Our target is an anti-sigma-factor antagonist from Actinomycetes, and our binder is an antibody Fv.

Target sequence: MNSTPSPREPRPRALPDCALLTLPPEIDLGNADDLLAMVVRTLAVEAEYPQVVVLDLTATDFMDSQGVRFVSTLRTRLPATTELRLATAPHGLVARVLRLSGLRRDVPVYDDLLEAVAGRSYVVG
Starting binder, heavy then light chain: VH: EVKLVESGPELKKPGETVKISCKASGFTFTDFYINWVKQAPGKGLKWMGWINADTGKPTYADDFKGRFAFSLETSASTAYLQINNLKNEDTATYFCARSQNLNGMLVYWGQGTTLTVSS VL: DIVMTQAPATLSVTPGDRVSLSCRASQSISVLFYWYQQKSHESPRLLLKYVVLLMSGIPSRFSGSGSGSDFTLTINSVEPEDVGMYYCQNYQGYRITFGGGTKLEIK

In silico complex, binder last:
């Protein structure tokens, strides 16, 4: 992509603004509610929600039904104009849990954190 | 408008103590961490640590455990950096900067306080 | 602790040049990685967050790339106003680490 187009040409689109939140190694009954509260508070500090929220689960080794509930509840709490994306380690327990839960139907799951941050526009040439 | 305003320049002698302030406005002070960053003349940025504005709990980078103390005056939305037993190598500009504990991102900075320590 | 090594220490360029500034981490790191610009006698300014995301108000000639331990800040066509210091920063384990900086100057 030529980053210095002529004055008359439209400029390339910038990647959408994003908030990235790194989650702990385990998400279960013991911490899921506190984690949700912390995430919601962190996002509410800004005057407006970002276009994208990425949950970084790449270092998360364990997630149960409470972790699935955490993700689905967060999706419901976010405005319709904010896309929720997840990033996981490939082929791990968390990726399997998300697959079996059906969450991937409603929430994109990536196996690369930079790809999740950039989304489909990351591939822009 | 988010602002961090630091106290004015300081001229000190070795062995003295200095206390630099960082007054915050335009945001809920207790939702954030206040970081301190040292920049000696002609040198790069060095993170000194931060203080949790909610709890008042400081965390110091390894090189800044000792003569350095972070504190707060929450009612005034103000953070402080105190340096005891000043040495010539403490000559630097000291910045405060706001972050959240989840991302360590420093978007808003004070204007810097220049400290000169000389005999 | 993670050490962030920037290269080169000084980069002398001609306006219009495409330039790349390197930042290398001593071990693989997450995307909690940022680039700052500091002009003479000013506070640092955040240019890019999360390796690749340009902050609002930063010219599109700036871009970031890299992953793991090797990161690059690219200025596609340097302008005289870009003179200054550039720092990379990592955040890991509740610690912030800056690189040593790269000075960008005009020939």

Everything here is computed, not measured: a structure prediction model builds each complex, and its scoring of the interface is all we have to judge the effect on binding. Binder residues carry H: or L: and are counted straight along each chain; target residues carry no prefix.

## L:L32->Y + L:Y50->R

Predicted affinity for the L:L32->Y + L:Y50->R variant goes down, so the starting design stays in front. L:Y50, in CDR-L2, packs against C18, A19 and L20, and its side chain hydrogen-bonds to the backbone of L20. L:L32, in CDR-L1, only grazes L20 and T22. The model can't settle on a pose for the mutant. Probably the arginine puts a charge where an aromatic ring had been packing.

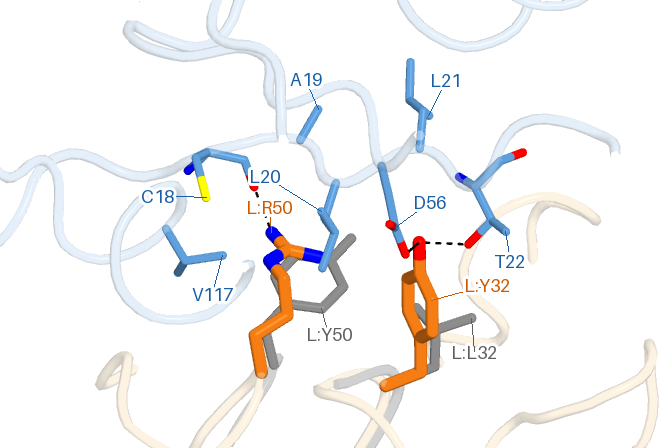
Close-up of L:Y50->R and L:L32->Y near C18, A19, L20, L21 and T22, with the old side chains in gray, the new ones in orange and the target in blue. Throughout, dashed lines are the polar contacts of just the one model drawn; only those that persist from model to model count as bonds in the text.

## L:K49->I + L:V52->L

The binder with L:K49->I + L:V52->L is a weaker predicted hit than the running best, and we go back to the starting design. L:K49 is a framework residue, yet it forms a salt bridge with D17 and a side-chain hydrogen bond to the backbone of C18. L:V52, in CDR-L2, packs on L15 and L114. No reliable contacts can be read for the mutant. Isoleucine has no polar group to replace that hydrogen bond, which may be part of the trouble.

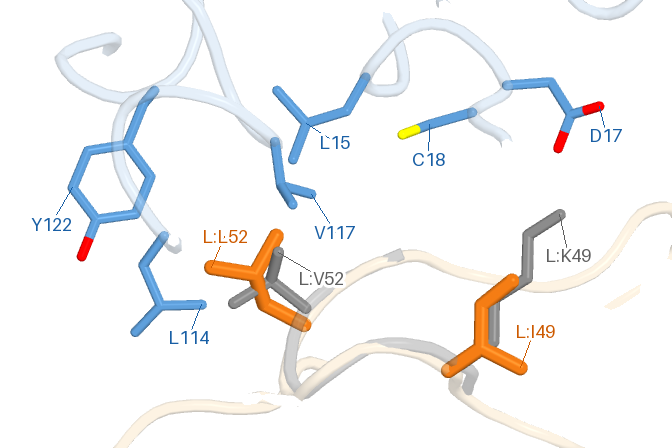
Close-up of L:V52->L and L:K49->I, laid onto the earlier design's pose, with L15, D17, C18 and L114 among the target residues.

## L:S30->M + L:Y50->L

After L:S30->M + L:Y50->L, the binder is predicted to show a loss in affinity relative to the running best, still the starting design. L:S30, in CDR-L1, makes only slight contact with D56 and L113, so little is at stake there. L:Y50 has much more to lose, against C18, A19 and L20. The mutant's placement is uncertain. Leucine is greasy enough for this spot but has no aromatic ring, and that may matter.

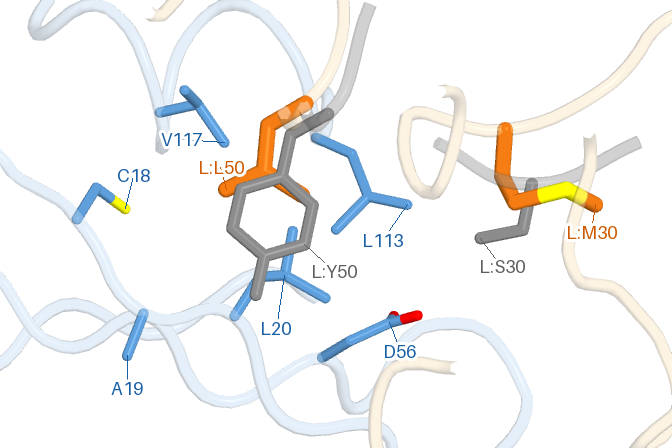
Close-up of L:Y50->L and L:S30->M, with C18, A19, L20, D56 and L113 among the target residues.

## L:Y50->R + L:L53->K

The thing to know about L:Y50->R + L:L53->K is that it is predicted to weaken the interaction with the target. The starting design carries on. Both positions are in CDR-L2: L:Y50 lies on C18, A19 and L20, while L:L53 packs against L15, C18 and V117. Again the model offers no trustworthy pose. Two positive charges now sit in a largely nonpolar patch, a plausible reason for the drop.

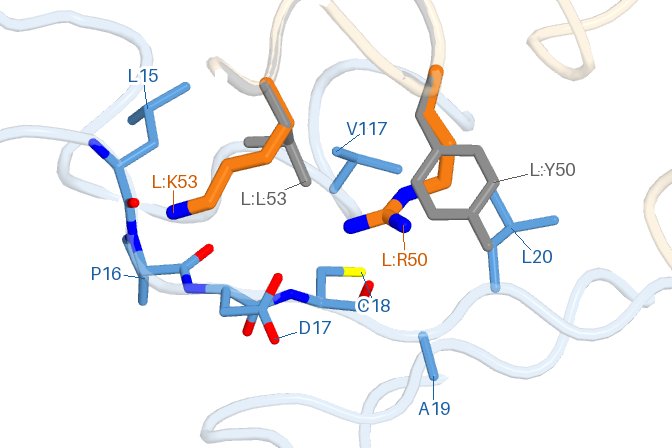
Close-up of L:Y50->R and L:L53->K, laid onto the earlier design's pose, with L15, C18, A19, L20 and V117 among the target residues.

## L:K49->R + L:Y50->L

Predicted affinity for the L:K49->R + L:Y50->L variant goes down, and the starting design remains our reference. Arginine keeps the positive charge that L:K49 uses to pair with D17, so charge alone doesn't explain the loss. The other substitution takes the ring away from C18, A19 and L20, which may contribute. With the mutant's pose unresolved, we can't divide the blame between the two.

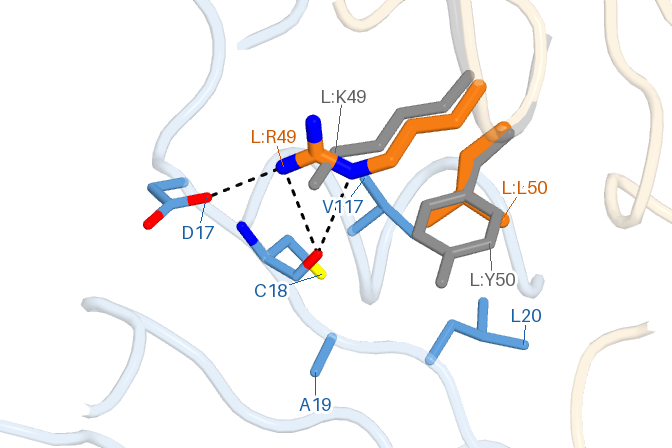
Close-up of L:Y50->L and L:K49->R, with D17, C18, A19, L20 and V117 of the target.

## L:L32->Q + L:L53->E

The binder with L:L32->Q + L:L53->E comes out as a weaker predicted hit than the running best, so it's the starting design again. L:L32 has only light contact with L20 and T22. L:L53 is better buried, against L15, C18 and V117. The mutant's contacts are lost to an uncertain pose. I'd suspect the glutamate, a charged group among nonpolar neighbors, but the pair was only tried together.

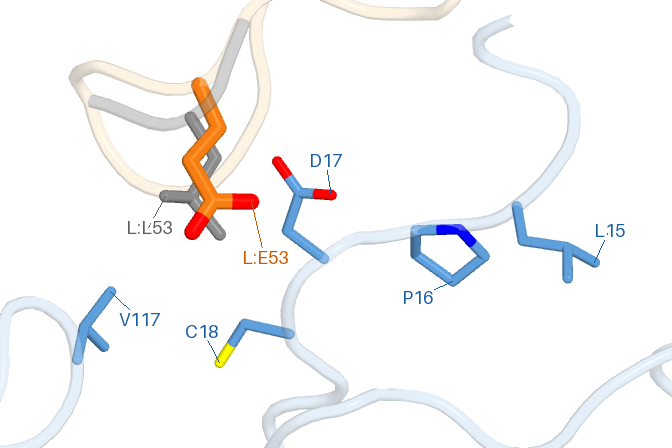
Close-up of L:L53->E, with L15, P16, D17, C18 and V117 of the target.

## H:F32->Y + L:L53->I

After H:F32->Y + L:L53->I, we expect a loss in affinity relative to the running best, and the starting design holds its place. These are gentle substitutions. H:F32, in CDR-H1, packs on V45, and tyrosine keeps the ring while adding a hydroxyl. L:L53 touches L15, C18 and V117, and isoleucine is just as greasy, only branched differently. The model isn't confident where the mutant sits, and the contacts don't tell us why it falls.

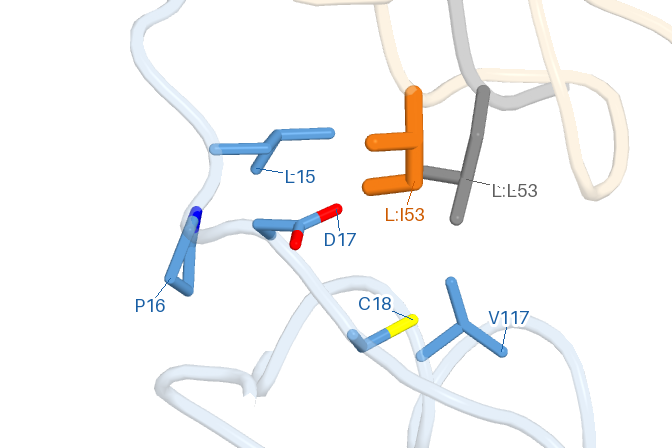
Close-up of L:L53->I, with L15, P16, D17, C18 and V117 of the target.

## L:Y50->I + L:V51->N

The thing to know about L:Y50->I + L:V51->N is that it weakens the predicted interaction with the target. We keep the starting design. L:Y50 covers C18, A19 and L20, and next to it in CDR-L2, L:V51 packs on L114. No dependable pose comes back for the mutant. One likely factor is asparagine, which brings a polar group to a leucine that valine suited well.

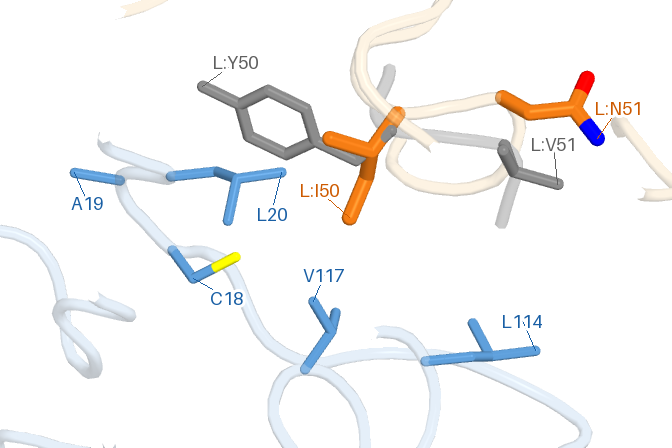
Close-up of L:Y50->I and L:V51->N, with C18, A19, L20, L114 and V117 of the target.

## L:S30->E + L:L53->F

Predicted affinity for the L:S30->E + L:L53->F variant goes down, leaving the starting design as the best so far. L:S30 was only brushing D56 and L113. L:L53 sits against L15, C18 and V117, and phenylalanine stays nonpolar there but is bulkier. Perhaps that spot has no room for a ring, though the model can't place the mutant well enough to show it.

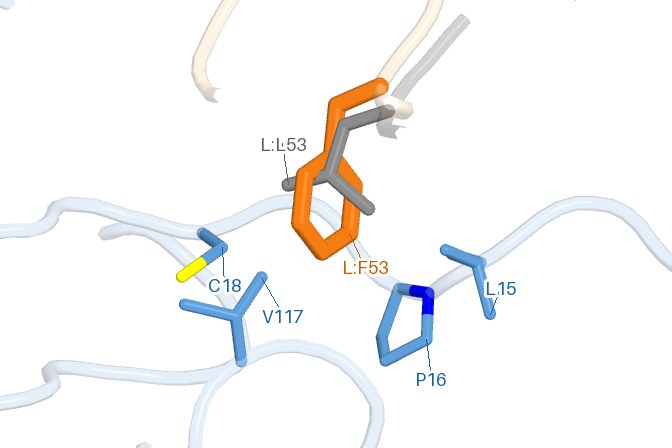
Close-up of L:L53->F, with L15, P16, C18 and V117 of the target.

## H:L102->Y + L:M55->L

The binder with H:L102->Y + L:M55->L is a stronger predicted hit than the running best, and both substitutions go forward. H:L102, in CDR-H3, packs on L21, M38 and T42; the tyrosine keeps L21 and T42 and gives up M38. L:M55, in CDR-L2, has no steady contact before or after. Elsewhere, L:V31 lets go of L20, while H:R98 gains a salt bridge with E46. That new charge pairing may be what helps.

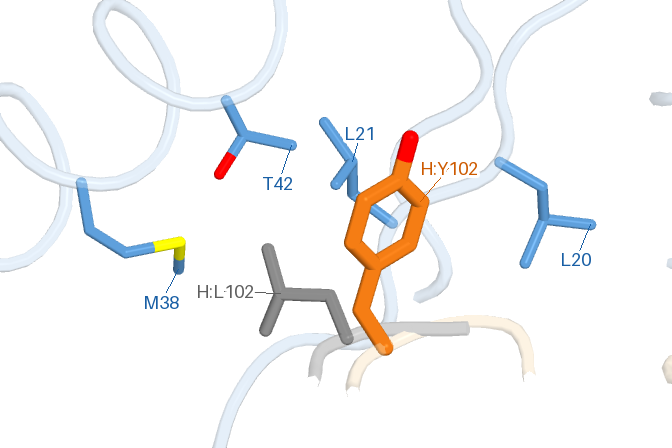
Close-up of H:L102->Y, with L20, L21, M38 and T42 of the target.

## H:F32->L + L:L53->P

After H:F32->L + L:L53->P, the binder is predicted to show a large loss in affinity relative to the running best. The design with H:Y102 and L:L55 stays. H:F32 packs on V45, and L:L53 on L15, C18 and V117. The mutant has no pose we can rely on. Proline is rigid and may disturb the CDR-L2 loop, but the heavy-chain substitution could share the blame.

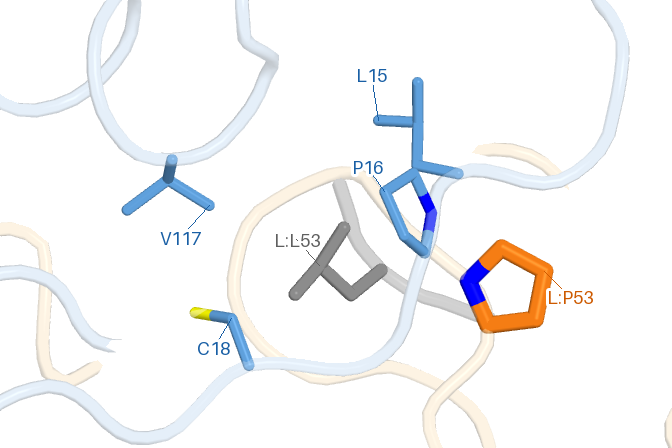
Close-up of L:L53->P, laid onto the earlier design's pose, with L15, P16, C18 and V117 of the target.

## L:Y50->D + L:L53->G

The thing to know about L:Y50->D + L:L53->G is that it greatly weakens the predicted interaction with the target. The best design so far is unchanged. In that design L:Y50 packs on L20, and L:L53 still covers L15, C18 and V117. The mutant's pose is too uncertain to interpret. Glycine has no side chain to cover those three residues, which probably hurts, and the aspartate can't be ruled out either.

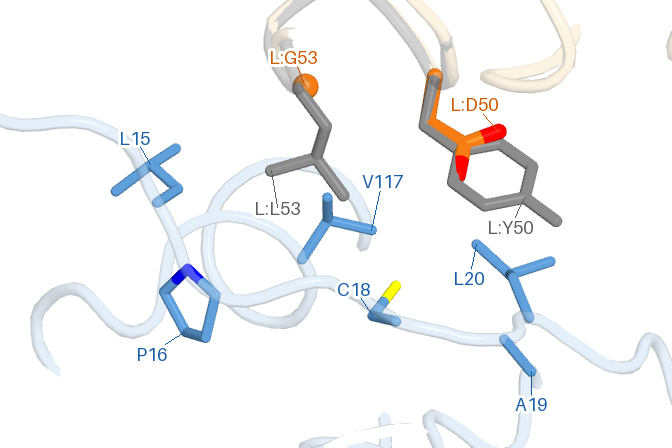
Close-up of L:Y50->D and L:L53->G, laid onto the earlier design's pose, with L15, C18, L20 and V117 among the target residues.

## L:L32->W + L:G93->N

Predicted affinity for the L:L32->W + L:G93->N variant goes up, and it becomes the best design so far. The leucine at L:32 was only skimming L20; the tryptophan packs on it properly. L:G93, in CDR-L3, has no steady contact with the target, and neither does the asparagine. The larger aromatic side chain is the likelier source of the gain, though the two were never separated.

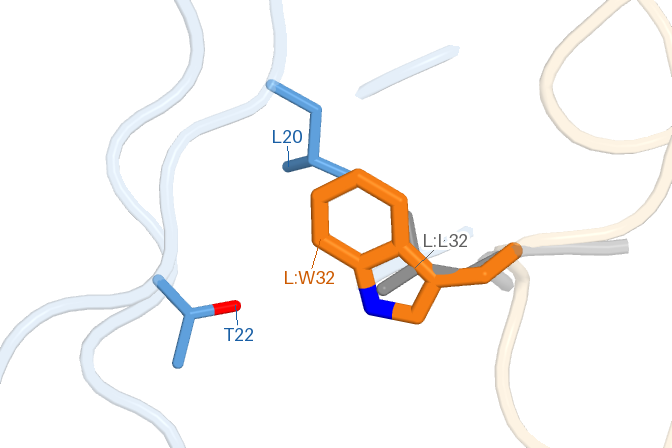
Close-up of L:L32->W, with L20 and T22 of the target.

## L:V31->W + L:K49->R

The binder with L:V31->W + L:K49->R is a much weaker predicted hit than the running best, so we drop it. L:V31, in CDR-L1, packs on L113 and L114. L:K49 holds its salt bridge with D17 and its side-chain hydrogen bond to the backbone of C18. The model has no firm pose for the mutant. Tryptophan is far larger than valine, and crowding against those leucines is a fair guess.

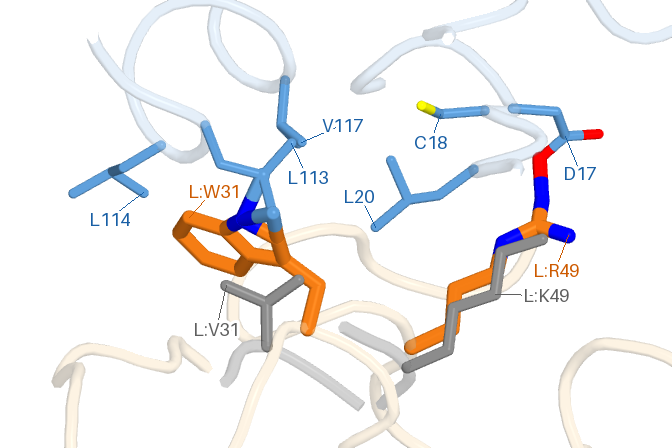
Close-up of L:V31->W and L:K49->R, with D17, C18, L113 and L114 among the target residues.

## L:K49->Y + L:Y50->F

After L:K49->Y + L:Y50->F, the binder is predicted to show a gain in affinity over the running best, and we carry both forward. The salt bridge with D17 goes, but L:Y49 packs on P16 and C18, and its side chain hydrogen-bonds to the backbone of D17 and C18. L:F50 keeps C18 and L20 and adds V117. The whole pose shifts: H:M105 and H:V107 reach P16, L:V52 swaps L15 for A118, and L:L53 loses L15. Extra nonpolar packing seems to outweigh the lost charge pair.

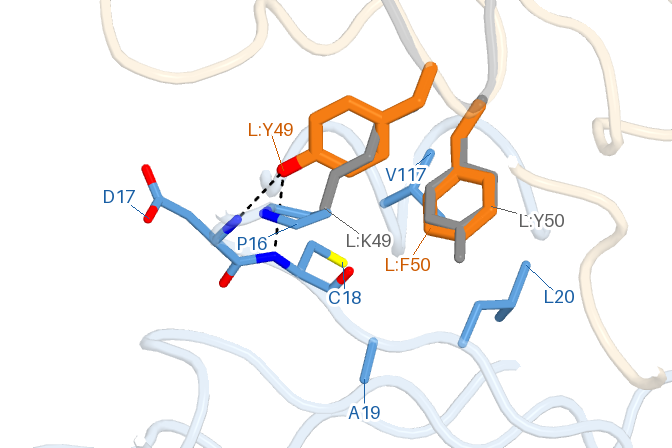
Close-up of L:Y50->F and L:K49->Y, with the old binder laid onto the new pose and P16, D17, C18, L20 and V117 among the target residues.

## H:M105->V + L:L55->Y

The thing to know about H:M105->V + L:L55->Y is that it is predicted to weaken the interaction with the target, and by a lot. The best design so far stands. H:M105, in CDR-H3, packs on P16, and the shorter valine hardly reaches it. L:L55 now packs on A14 and P16, and the tyrosine keeps only P16. Less nonpolar contact fits the direction of the change, though perhaps not its full size.

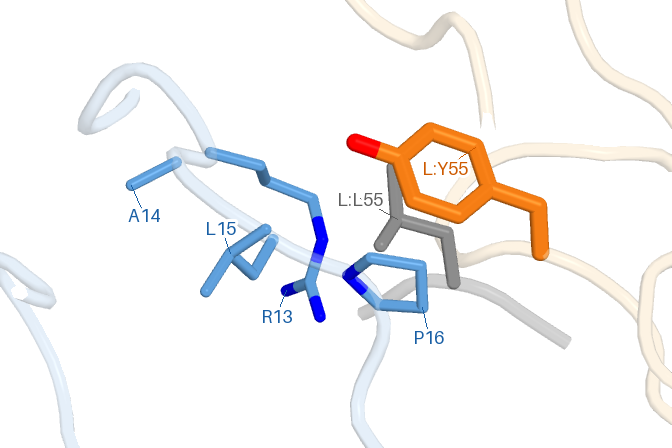
Close-up of L:L55->Y, with R13, A14, L15 and P16 of the target.

## H:R98->D + L:L53->D

Predicted affinity for the H:R98->D + L:L53->D variant goes down sharply, and the best design so far is kept. H:R98, in CDR-H3, forms the salt bridge with E46, while L:L53 packs on C18 and V117. The mutant can't be placed with confidence. Aspartate at H:98 would set negative against negative at E46, a likely cost, with a second charge added at L:53.

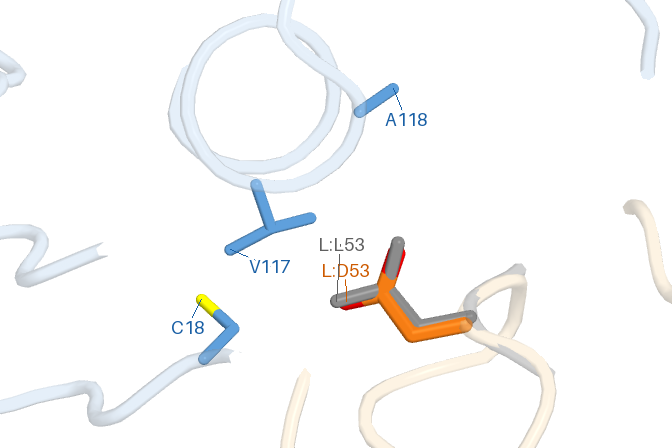
Close-up of L:L53->D, laid onto the earlier design's pose, with C18, V117 and A118 of the target.

## The design we end with

The best design overall is the one carrying H:L102->Y, L:M55->L, L:L32->W, L:G93->N, L:K49->Y and L:Y50->F. It is predicted to bind far better than the start, with a confidently modelled interface.

Final binder, heavy then light chain: VH: EVKLVESGPELKKPGETVKISCKASGFTFTDFYINWVKQAPGKGLKWMGWINADTGKPTYADDFKGRFAFSLETSASTAYLQINNLKNEDTATYFCARSQNYNGMLVYWGQGTTLTVSS VL: DIVMTQAPATLSVTPGDRVSLSCRASQSISVWFYWYQQKSHESPRLLLYFVVLLLSGIPSRFSGSGSGSDFTLTINSVEPEDVGMYYCQNYQNYRITFGGGTKLEIK

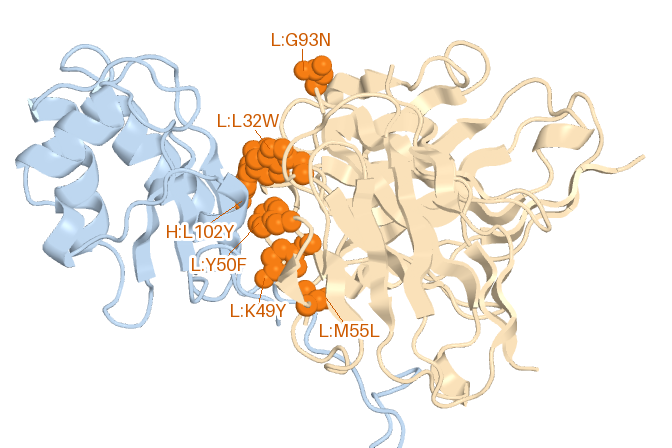
The whole final complex, with the target in pale blue, the binder in pale orange and the side chains that differ from the start as orange spheres.

## What this target wants from a binder

The predictions favor a greasy, well-fitted CDR-L2 over the strand around C18 and L20 and the nearby V117. Leucine suits L:53: charged, bulkier, branched, rigid and missing side chains all came out worse there, though always alongside another substitution. At L:50 they favor an aromatic ring; arginine, aspartate, leucine and isoleucine all lost, again in pairs.

At L:49, tyrosine did well beside L:F50, so the salt bridge with D17 looks dispensable when packing and a side-chain hydrogen bond take its place. Tryptophan at L:32 looks useful against L20, while L:31 seems to prefer a small valine by L113 and L114.

On the heavy chain, keep H:F32 on V45, a positive charge at H:98 facing E46, and tyrosine at H:102 by L21 and T42. H:M105 and L:L55 appear to work best as they are, near P16. Above all, avoid putting charges into the nonpolar patch, and remember that paired substitutions leave each single effect uncertain.